Target, the phage gp6-like head-tail connector protein from Anaerotruncus colihominis: MIGGGGMNVQQQVEKIKRQLGISGDAANDLIIRDLFEDWNAAALSICNRDEATPVMQAAVCDAVAAAFLRRGGEGMTGYSAGGQSYSYEDIQKKLYDRLISSNQRVYRL

Starting antibody Fv, with its heavy and light chains each numbered sequentially: VH: QVQLQQWGAGLLKPSETLSLTCAVYGVSFDGNKWYWIRQPPGKGLEWIGEINSNGNTNYNPSLKSRVTISVDTSKNQFSLKLSSVTAADTAVYYCARKKFEGLFDFLNGFDIWGQGTMVTVSS VL: DIQMTQSPSSLSASVGDRVTITCRASQSIRKYLNWYQQKPGKAPKLLIYAASTLQSGVPSRFSGSGSGTDFTLTISSLQPEDFATYYCQQNTPRSYTFGQGTKLEIK

Structure prediction before any mutation:
């Protein structure tokens, strides 16, 4: 049984790829990893934590998958992928609300 | 064109309260974070605190007990109060902006600065 | 607190030289690092954010690299207007620590 920070990130990337239906496709691995790292840093900041909990990891994966689908149109023309637009603010609000409602934030004295 | 203009009294005596105001032109107050940063003469820069348009603040822990940052969104202004000043508070004080894209302000820099206000605390 | 250590403290170089300034963080800050230029009597000017992204309007002779703890600002061909002090700044959420600065003098 093996665990660690680098292996956890790779496992999260593969989990995101499964959600997106692109398992075994390496074409977007760097993009997904970059998104994951930034969204995970946002979650750690919201929750005032140095390491993500499993609940936080699941919330981040869902936010990254949504952000990845949104960027499919933005990078080329400024349109959302798939004909429906999720605002960046909507994805962020959903992440924030999920982390708070699941009691993931640590409050400091 | 985006511009920050700042003002306030530049000469204080020990124990007085420093009070500075920064007015924002050419950009919406919303969607940005607003900062106070200072630089003692001949030295490096020190972050004082931040505020968003909702009035939420974070302060440098070394100054937190003496700092109040506030916002007046109707005037597109934000202000700094630093109480109980000493000679160690002598510095140029800057207001600054970081473009706020929700939860990712840590990917942005201080891209717009005020002109600076030299504040001297005598004796 | 995350300490930022710049080197060198100062340097002199000639127009046309390649100049490298380094910044080291006391712990990993991933890519959350910015570079600023400051001329005497002026506010700092943002050059680079997120370690390597060039700010709009900044000449392409400026570049940034690094991640984790070690970061570099490079000026590929020094110009007379590049006389200034350069600061790195770590941008970890709710913590914004500046390096002590590197004074660049042009011969």
């Amino acid at each position: 049984m093996i665990g660690g920070g680098g292996m956890n990130v790779q496992q999260q990337v593969e989990k995101i790829k499964r959600q997106l239906g692109i398992s075994g496709d390496a074409a977007n691995d760097l993009i997904i990893r970059d998104l994951f790292e930034d969204w995970n840093a946002a979650a750690l900041s919201i929750c005032n934590r140095d390491e993500a909990t499993p609940v936080m990891q699941a919330a981040v994966c869902d936010a990254v998958a949504a952000a990845f689908l949104r960027r499919g149109g933005e990078g080329m023309t400024g349109y959302s992928a798939g004909g429906q637009s999720y605002s960046y603010e909507d994805i962020q609000k959903k992440l924030y609300d999920r982390l708070i409602s699941s009691n993931q934030r640590v409050y400091r004295l | 064109q985006v511009q920050l203009q700042q003002w306030g009294a530049g000469l204080l005596k020990p124990s007085e309260t420093l009070s500075l105001t920064c007015a924002v032109y050419g950009v919406s107050f919303d969607g940005n974070k607003w900062y106070w940063i200072r630089q003692p003469p001949g030295k490096g820069l020190e972050w004082i605190g931040e505020i968003n348009s909702n009035g939420n603040t974070n302060y440098n822990p070394s100054l937190k007990s003496r700092v109040t940052i506030s916002v007046d969104t109707s005037k597109n202004q934000f202000s700094l109060k630093l109480s109980s000043v000493t000679a160690a508070d002598t510095a140029v004080y800057y207001c600054a902006r970081k473009k706020f894209e929700g939860l990712f302000d840590f990917l942005n820099g201080f891209d717009i600065w005020g002109q600076g206000t030299m504040v001297t605390v005598s004796s | 607190d995350i300490q930022m250590t710049q080197s060198p403290s100062s340097l002199s170089a000639s127009v046309g030289d390649r100049v490298t300034i380094t910044c080291r963080a006391s712990q990993s800050i991933r890519k959350y690092l910015n570079w600023y230029q400051q001329k005497p009597g002026k506010a700092p000017k943002l050059l680079i954010y997120a370690a390597s992204t060039l700010q709009s309007g900044v000449p392409s002779r400026f570049s940034g690299s690094g991640s984790g703890t070690d970061f570099t600002l490079t000026i590929s061909s020094l110009q007379p207007e590049d006389f200034a002090t350069y600061y790195c700044q770590q941008n970890t959420p709710r913590s914004y620590t500046f390096g002590q600065g590197t004074k660049l003098e042009i011969k």

All structures and binding effects here were predicted rather than measured, and may be mistaken.

## Round 1: light 93 and 94

With light Pro93 to Leu and light Arg94 to Tyr, the Fv was predicted to associate less readily than the starting design, which remained the incumbent. In CDR-L3, Pro93 had rested on target Ser45, and Arg94 had hydrogen-bonded to target Asn48. The variant could not be placed reliably, so its contacts offered no explanation.

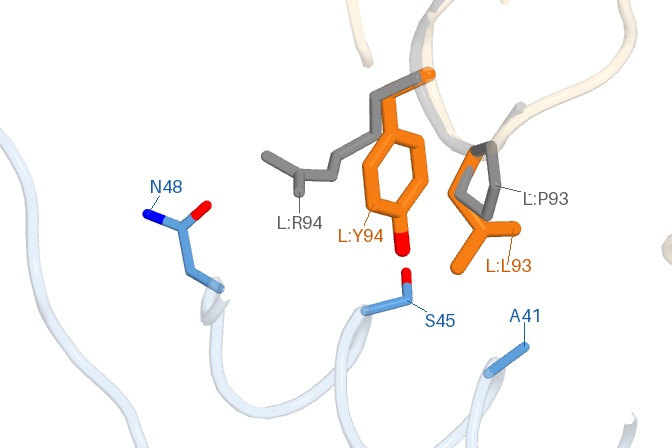
Light Pro93 to Leu and Arg94 to Tyr overlaid on the earlier pose, with old side chains gray, new ones orange, and target Ala41, Ser45 and Asn48 blue. Each close-up shows one of several predicted models, with close polar atoms joined by dashes; only those that persist from model to model count as bonds in the text.

## Round 2: heavy 103, light 31

Heavy Leu103 to Ile and light Lys31 to Tyr were assessed as a large predicted gain, and both were carried forward. In CDR-H3, Ile103 kept leucine's contacts with target Ile46 and Gln92 and added Trp39 and Ala42, suggesting that its branching suited this largely hydrophobic patch. In CDR-L1, Tyr31 replaced a salt bridge to target Asp38 with a hydrogen bond and packing. Either change could have driven the gain.

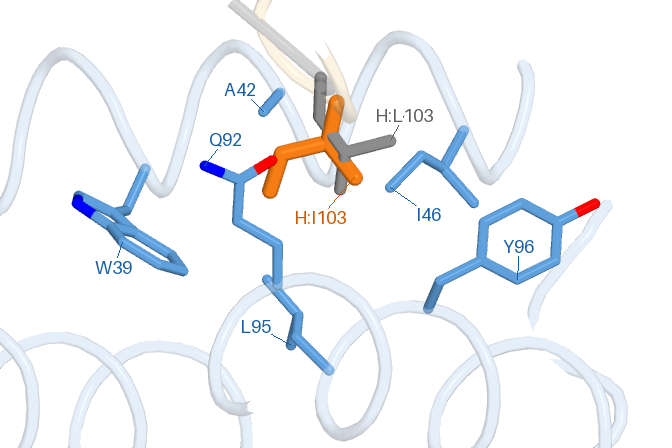
Heavy Leu103 to Ile among target Trp39, Ala42, Ile46 and Gln92.

## Round 3: heavy 55, 56 and 57

For heavy Gly55 to Gln, Asn56 to Leu and Thr57 to Gln, the computed verdict was improved binding, and all three CDR-H2 changes joined the incumbent. Leu56 lay against target Asn48 as well as Arg105. Gln57 moved a backbone hydrogen bond from target Arg105 to Asn48 and leaned on Arg108, while Gln55 only grazed target Tyr107. Broader packing on these loops may have outweighed the contacts lost by heavy Asn58.

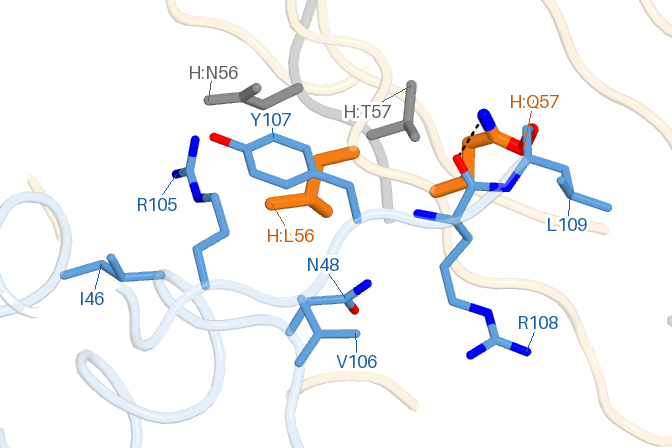
Heavy Asn56 to Leu and Thr57 to Gln beside target Asn48, Arg105 and Arg108.

## Round 4: heavy 103, light 30 and 94

The binder bearing heavy Ile103 to Tyr, light Arg30 to Asn and light Arg94 to Met was predicted to engage far less tightly than the incumbent. No dependable pose emerged. The arginines had formed salt bridges, Arg30 with target Asp34 and Asp38 and Arg94 with target Asp50. Lost charge pairing or crowding by the tyrosine could have been responsible.

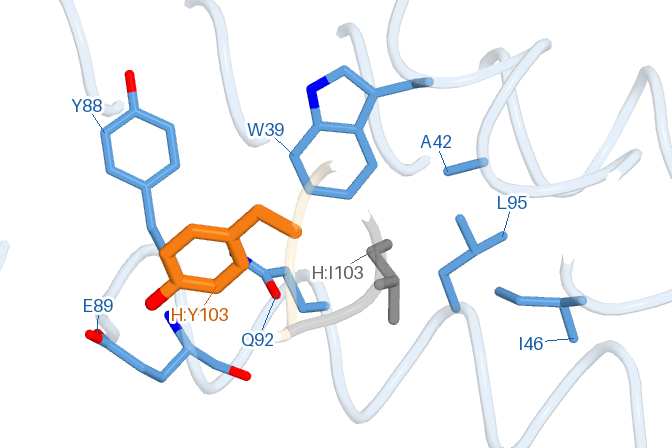
Heavy Ile103 to Tyr overlaid on the earlier pose, near target Trp39, Ile46 and Gln92.

## Round 5: heavy 57, light 94

Heavy Gln57 to Thr with light Arg94 to Gly read as a large loss for modelled binding. Thr57 bonded through its backbone to target Arg105 instead of Asn48, glycine kept none of arginine's hold on target Asn48, Arg49 and Asp50, and the pose shifted. Glycine may also have loosened CDR-L3.

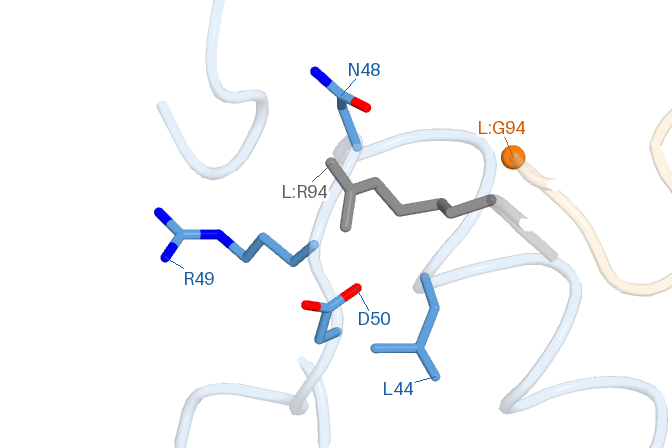
Light Arg94 to Gly near target Asn48, Arg49 and Asp50.

## Round 6: heavy 100, light 93

With heavy Phe100 to Met and light Pro93 to Met, the Fv was predicted to associate more readily, and it became the incumbent. Proline had touched target Ala41 and Ser45, whereas the longer, flexible Met93 lay along target Leu44, Ser45 and Asn48. Met100 merely brushed target Ser45, where phenylalanine had made no lasting contact. Elsewhere, heavy Gln57 and Tyr59 gained backbone hydrogen bonds with target Leu109 while some other bonds lapsed, so the benefit may have been partly indirect.

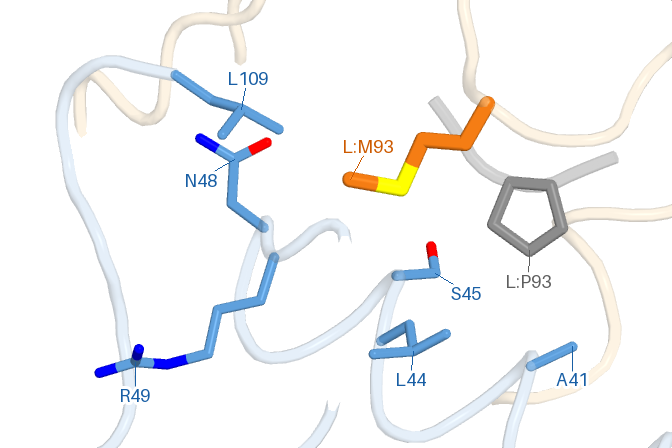
Light Pro93 to Met beside target Leu44, Ser45 and Asn48.

## Round 7: heavy 103, light 94

Heavy Ile103 to Met and light Arg94 to Tyr were assessed as a predicted loss. Met103 covered much the same patch, exchanging target Tyr96 for Leu95. Tyr94 still touched target Asp50 but could not form arginine's salt bridge, a plausible cost that the paired changes left unproven.

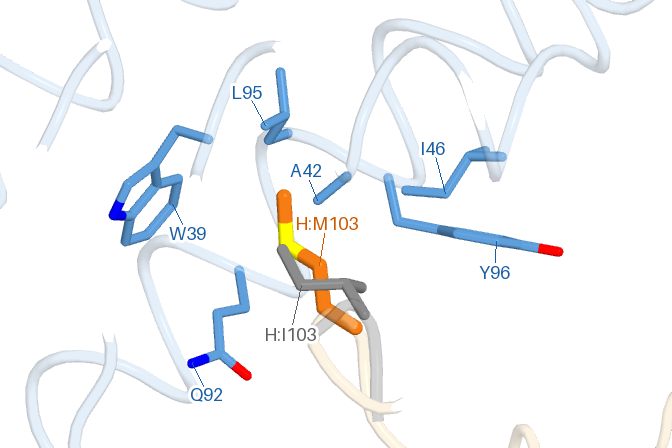
Heavy Ile103 to Met among target Trp39, Ile46, Leu95 and Tyr96.

## Round 8: heavy 59 and 104

For heavy Tyr59 to Ile and Phe104 to Thr, the computed verdict was much worsened binding. Tyr59 had met target Arg108 and Leu109, and Phe104 had covered target Asp38, Trp39, Ala42 and Gln92. A small, polar threonine probably could not replace that ring, although there was no trustworthy pose to show it.

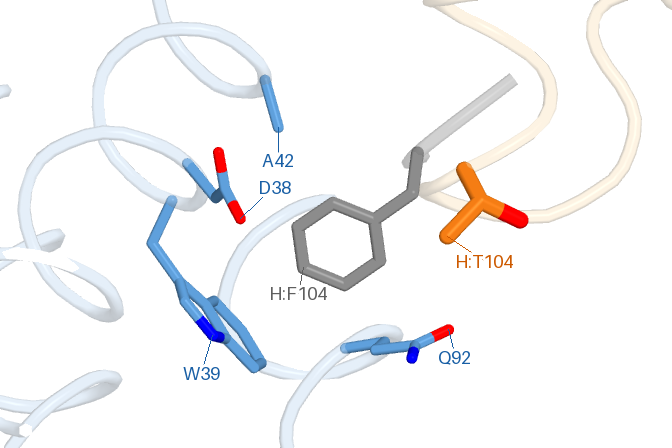
Heavy Phe104 to Thr overlaid on the earlier pose, near target Asp38, Trp39, Ala42 and Gln92.

## Round 9: heavy 29 and 57, light 31

The binder bearing heavy Phe29 to Ile, heavy Gln57 to Thr and light Tyr31 to Lys was expected to engage far less tightly. Thr57 lost the backbone pairing with target Tyr107 and Leu109, and Lys31 returned to a salt bridge with target Asp38 in place of tyrosine's hydrogen bond and packing. Heavy position 29, in CDR-H1, had no stable target contact in either form, so any effect there was presumably indirect.

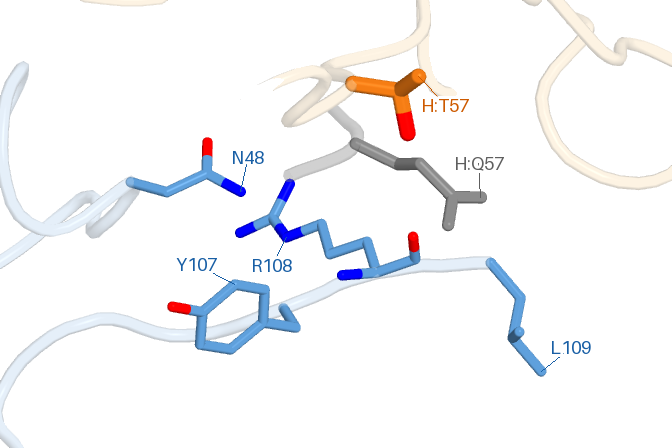
Heavy Gln57 to Thr beside target Asn48, Tyr107 and Leu109.

## Round 10: heavy 50, light 30

Heavy Glu50 to Val with light Arg30 to Lys amounted to a loss for predicted binding. Valine gave up a faint contact with target Asn48. Lysine kept the salt bridges to target Asp34 and Asp38 and added one to Glu37. These local contacts did not explain the result, though heavy Tyr59 and Lys64 lost backbone bonds to the target's C-terminal tail.

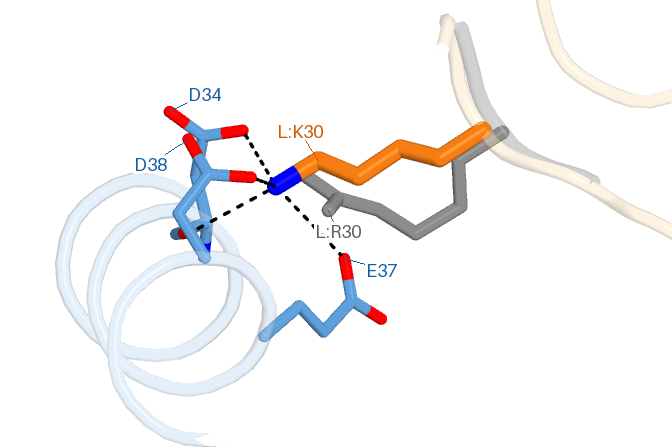
Light Arg30 to Lys facing target Asp34, Glu37 and Asp38.

## Round 11: heavy 104, light 94

With heavy Phe104 to Trp and light Arg94 to Met, the Fv was predicted to associate less readily. The larger ring retained target Asp38, Trp39 and Ala42 but lost Gln92. Met94 touched target Ser45 and Leu109 instead of pairing with Asp50, and that new packing apparently did not offset the losses.

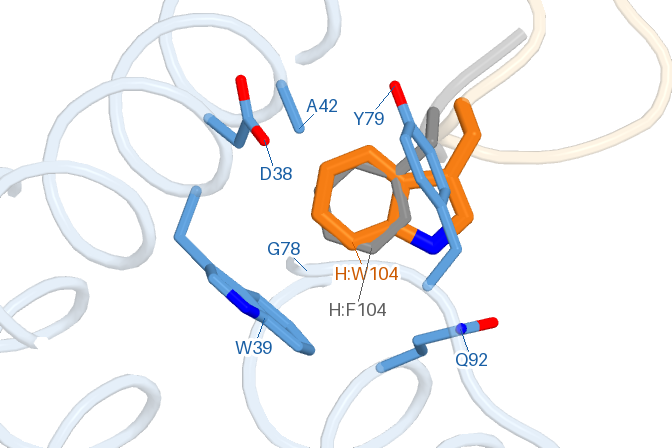
Heavy Phe104 to Trp near target Asp38, Trp39, Ala42 and Gln92.

## Round 12: heavy 56, light 31 and 93

Heavy Leu56 to Asn, light Tyr31 to Glu and light Met93 to Thr were assessed as a large predicted loss. In a shifted pose, Asn56 bonded to the backbone of target Ser45 and Ile46 instead of lying on the loops, and Thr93 reached only target Ala41. Glu31 lost contact with target Asp38, plausibly through like-charge repulsion.

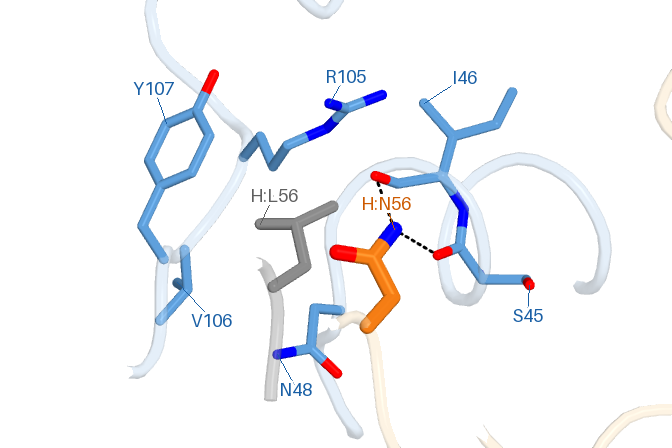
Heavy Leu56 to Asn near target Ser45, Ile46, Asn48 and Arg105.

## Round 13: heavy 59, light 30

For heavy Tyr59 to Arg and light Arg30 to Lys, the computed verdict was worsened binding. Arg59 preserved the backbone pairing with target Leu109 but put a positive charge beside target Arg108, where tyrosine had packed. Lys30 again bridged target Asp34, Glu37 and Asp38. Repulsion at the tail was a possible cause, though lysine had also featured in the round 10 loss.

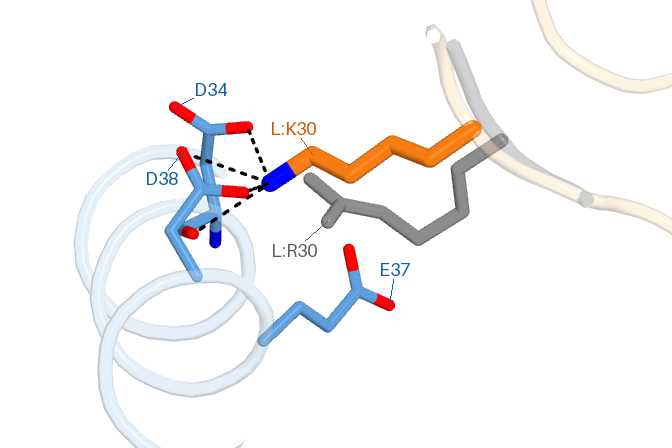
Light Arg30 to Lys beside target Asp34, Glu37 and Asp38.

## Round 14: heavy 57 and 104

The binder bearing heavy Gln57 to Leu and Phe104 to Leu was predicted to engage far less tightly. Leu57 kept glutamine's backbone bonds, although neighbouring heavy Asn58 and Tyr59 lost contacts with target Leu109. Leu104 retained only target Asp38, giving up Trp39, Ala42 and Gln92, which suggested that hydrophobicity could not substitute for a broad, flat ring.

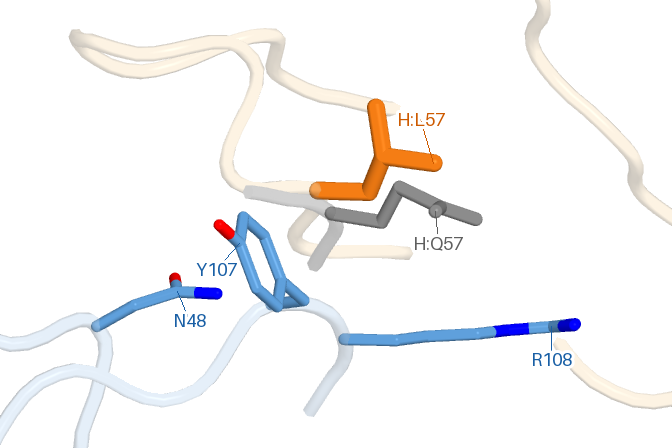
Heavy Gln57 to Leu near target Asn48, Tyr107 and Arg108.

## Round 15: heavy 59, light 30 and 32

Heavy Tyr59 to His, light Arg30 to Ile and light Tyr32 to Asn read as a large loss for modelled binding. The variant's placement was uncertain. Isoleucine could not reproduce Arg30's salt bridges, and asparagine was probably too short to match Tyr32, which had bonded to target Asp38 and rested on Ala41. Histidine's effect on the tail contacts was unknown.

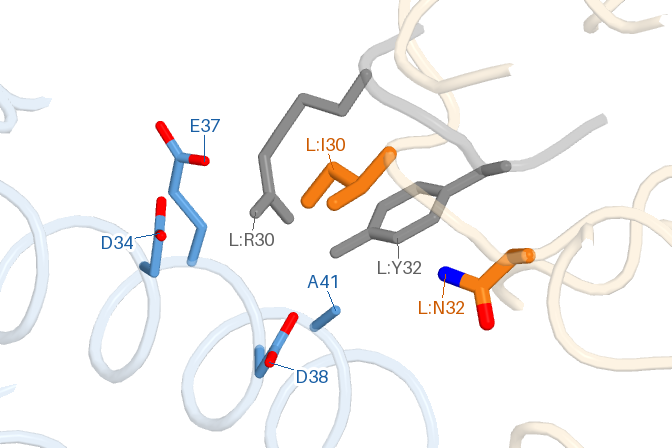
Light Arg30 to Ile and Tyr32 to Asn with target Asp34, Glu37, Asp38 and Ala41.

## Round 16: heavy 106, light 93

With heavy Phe106 to Leu and light Met93 to Ser, the Fv was expected to associate far less readily. Leu106 kept target Ala41 and Ala42 but lost Ser45, while Ser93 traded methionine's contacts for target Ala41 alone. The pose moved and backbone bonds to target Leu109 disappeared, perhaps because the smaller side chains no longer braced the Fv against the helix.

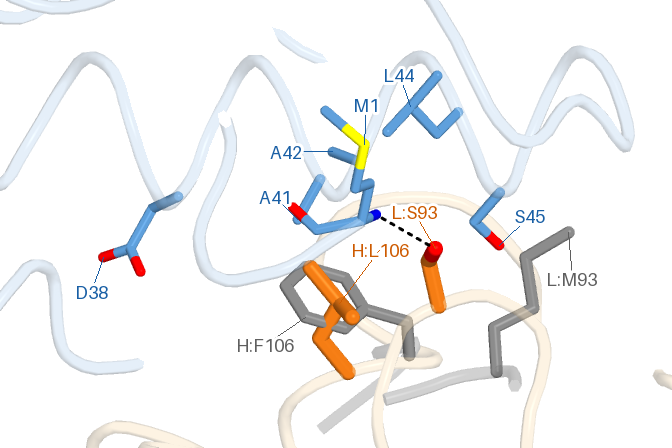
Light Met93 to Ser and heavy Phe106 to Leu near target Ala41, Leu44 and Ser45, with the old binder overlaid on the new pose.

## Round 17: heavy 59, 104 and 106

Heavy Tyr59 to Arg, Phe104 to Leu and Phe106 to Leu were assessed as a large predicted loss. Both phenylalanines had lain on the target helix around Ala42, and Tyr59 on target Arg108. Each change had already appeared in a losing variant, and without a reliable pose their effects here could not be traced.

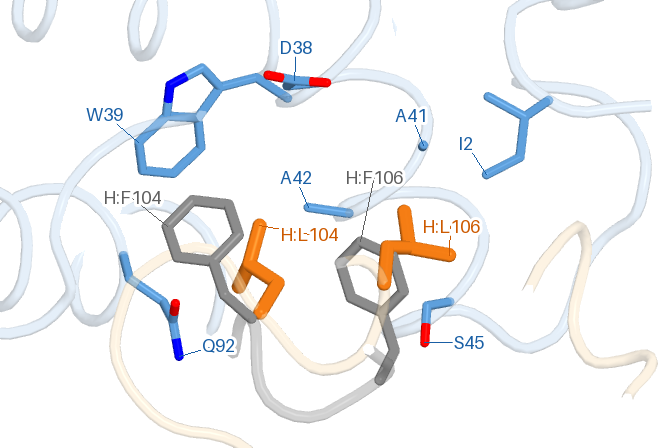
Heavy Phe104 to Leu and Phe106 to Leu with target Trp39, Ala41, Ala42 and Ser45.

## Round 18: heavy 54, 58 and 104

For heavy Asn54 to Ile, Asn58 to Arg and Phe104 to Leu, the computed verdict was worsened binding. Ile54 firmed up a marginal contact with target Tyr107, and Arg58 added a salt bridge to target Asp50. Leu104, however, only skimmed phenylalanine's patch, and heavy Ile103 lost target Trp39 and Tyr96. Poorer CDR-H3 packing probably outweighed the additions.

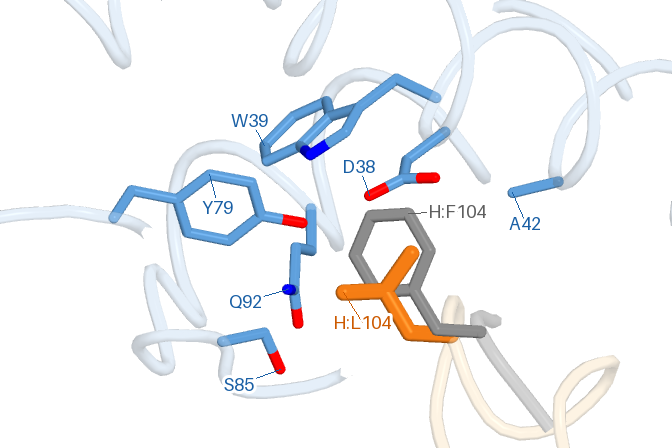
Heavy Phe104 to Leu near target Asp38, Trp39, Ala42 and Gln92.

## What the predictions favored

The best design was the round 6 incumbent, which combined the changes of rounds 2, 3 and 6. It had a confidently modelled interface and was predicted to bind far better than the start.

Final Fv: VH: QVQLQQWGAGLLKPSETLSLTCAVYGVSFDGNKWYWIRQPPGKGLEWIGEINSNQLQNYNPSLKSRVTISVDTSKNQFSLKLSSVTAADTAVYYCARKKMEGIFDFLNGFDIWGQGTMVTVSS VL: DIQMTQSPSSLSASVGDRVTITCRASQSIRYYLNWYQQKPGKAPKLLIYAASTLQSGVPSRFSGSGSGTDFTLTISSLQPEDFATYYCQQNTMRSYTFGQGTKLEIK

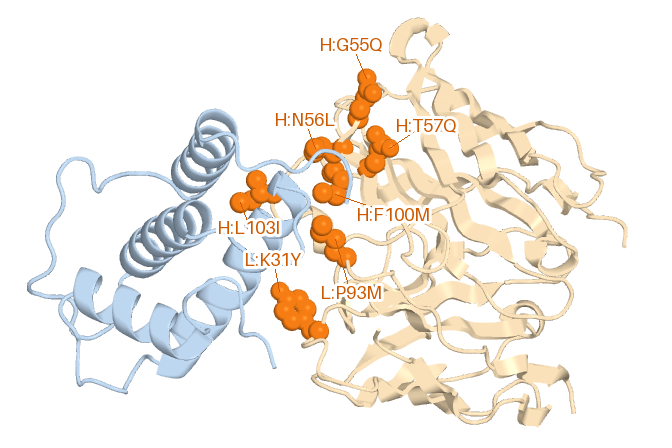
The whole final complex, with the target pale blue, the binder pale orange and side chains that differ from the start as orange spheres.

Changes always came in groups, so preferences at single positions remained inferences. On the target's helical surface around Trp39, Ala42 and Gln92, the predictions favored a hydrophobic CDR-H3, with Ile at heavy 103 and Phe at heavy 104 and 106. The acidic target patch of Asp34, Glu37 and Asp38 suited light Arg30 alongside the hydrogen-bonding rings of light Tyr31 and Tyr32. CDR-L3 did best with a long, nonpolar Met93 over target Leu44 and Ser45, and a positive Arg94 at target Asp50. At the target's tail, the favored arrangement combined packing by heavy Leu56, backbone pairing by heavy Gln57 and Tyr59, and support from heavy Asn58 and framework Lys64.

The predictions disfavored variants that resized the contacting phenylalanines, replaced light Arg30 or Arg94, shortened light Met93, or set like charges beside target Asp38 or Arg108. An extra salt bridge did not rescue designs that also gave up helix packing or backbone bonds to the tail.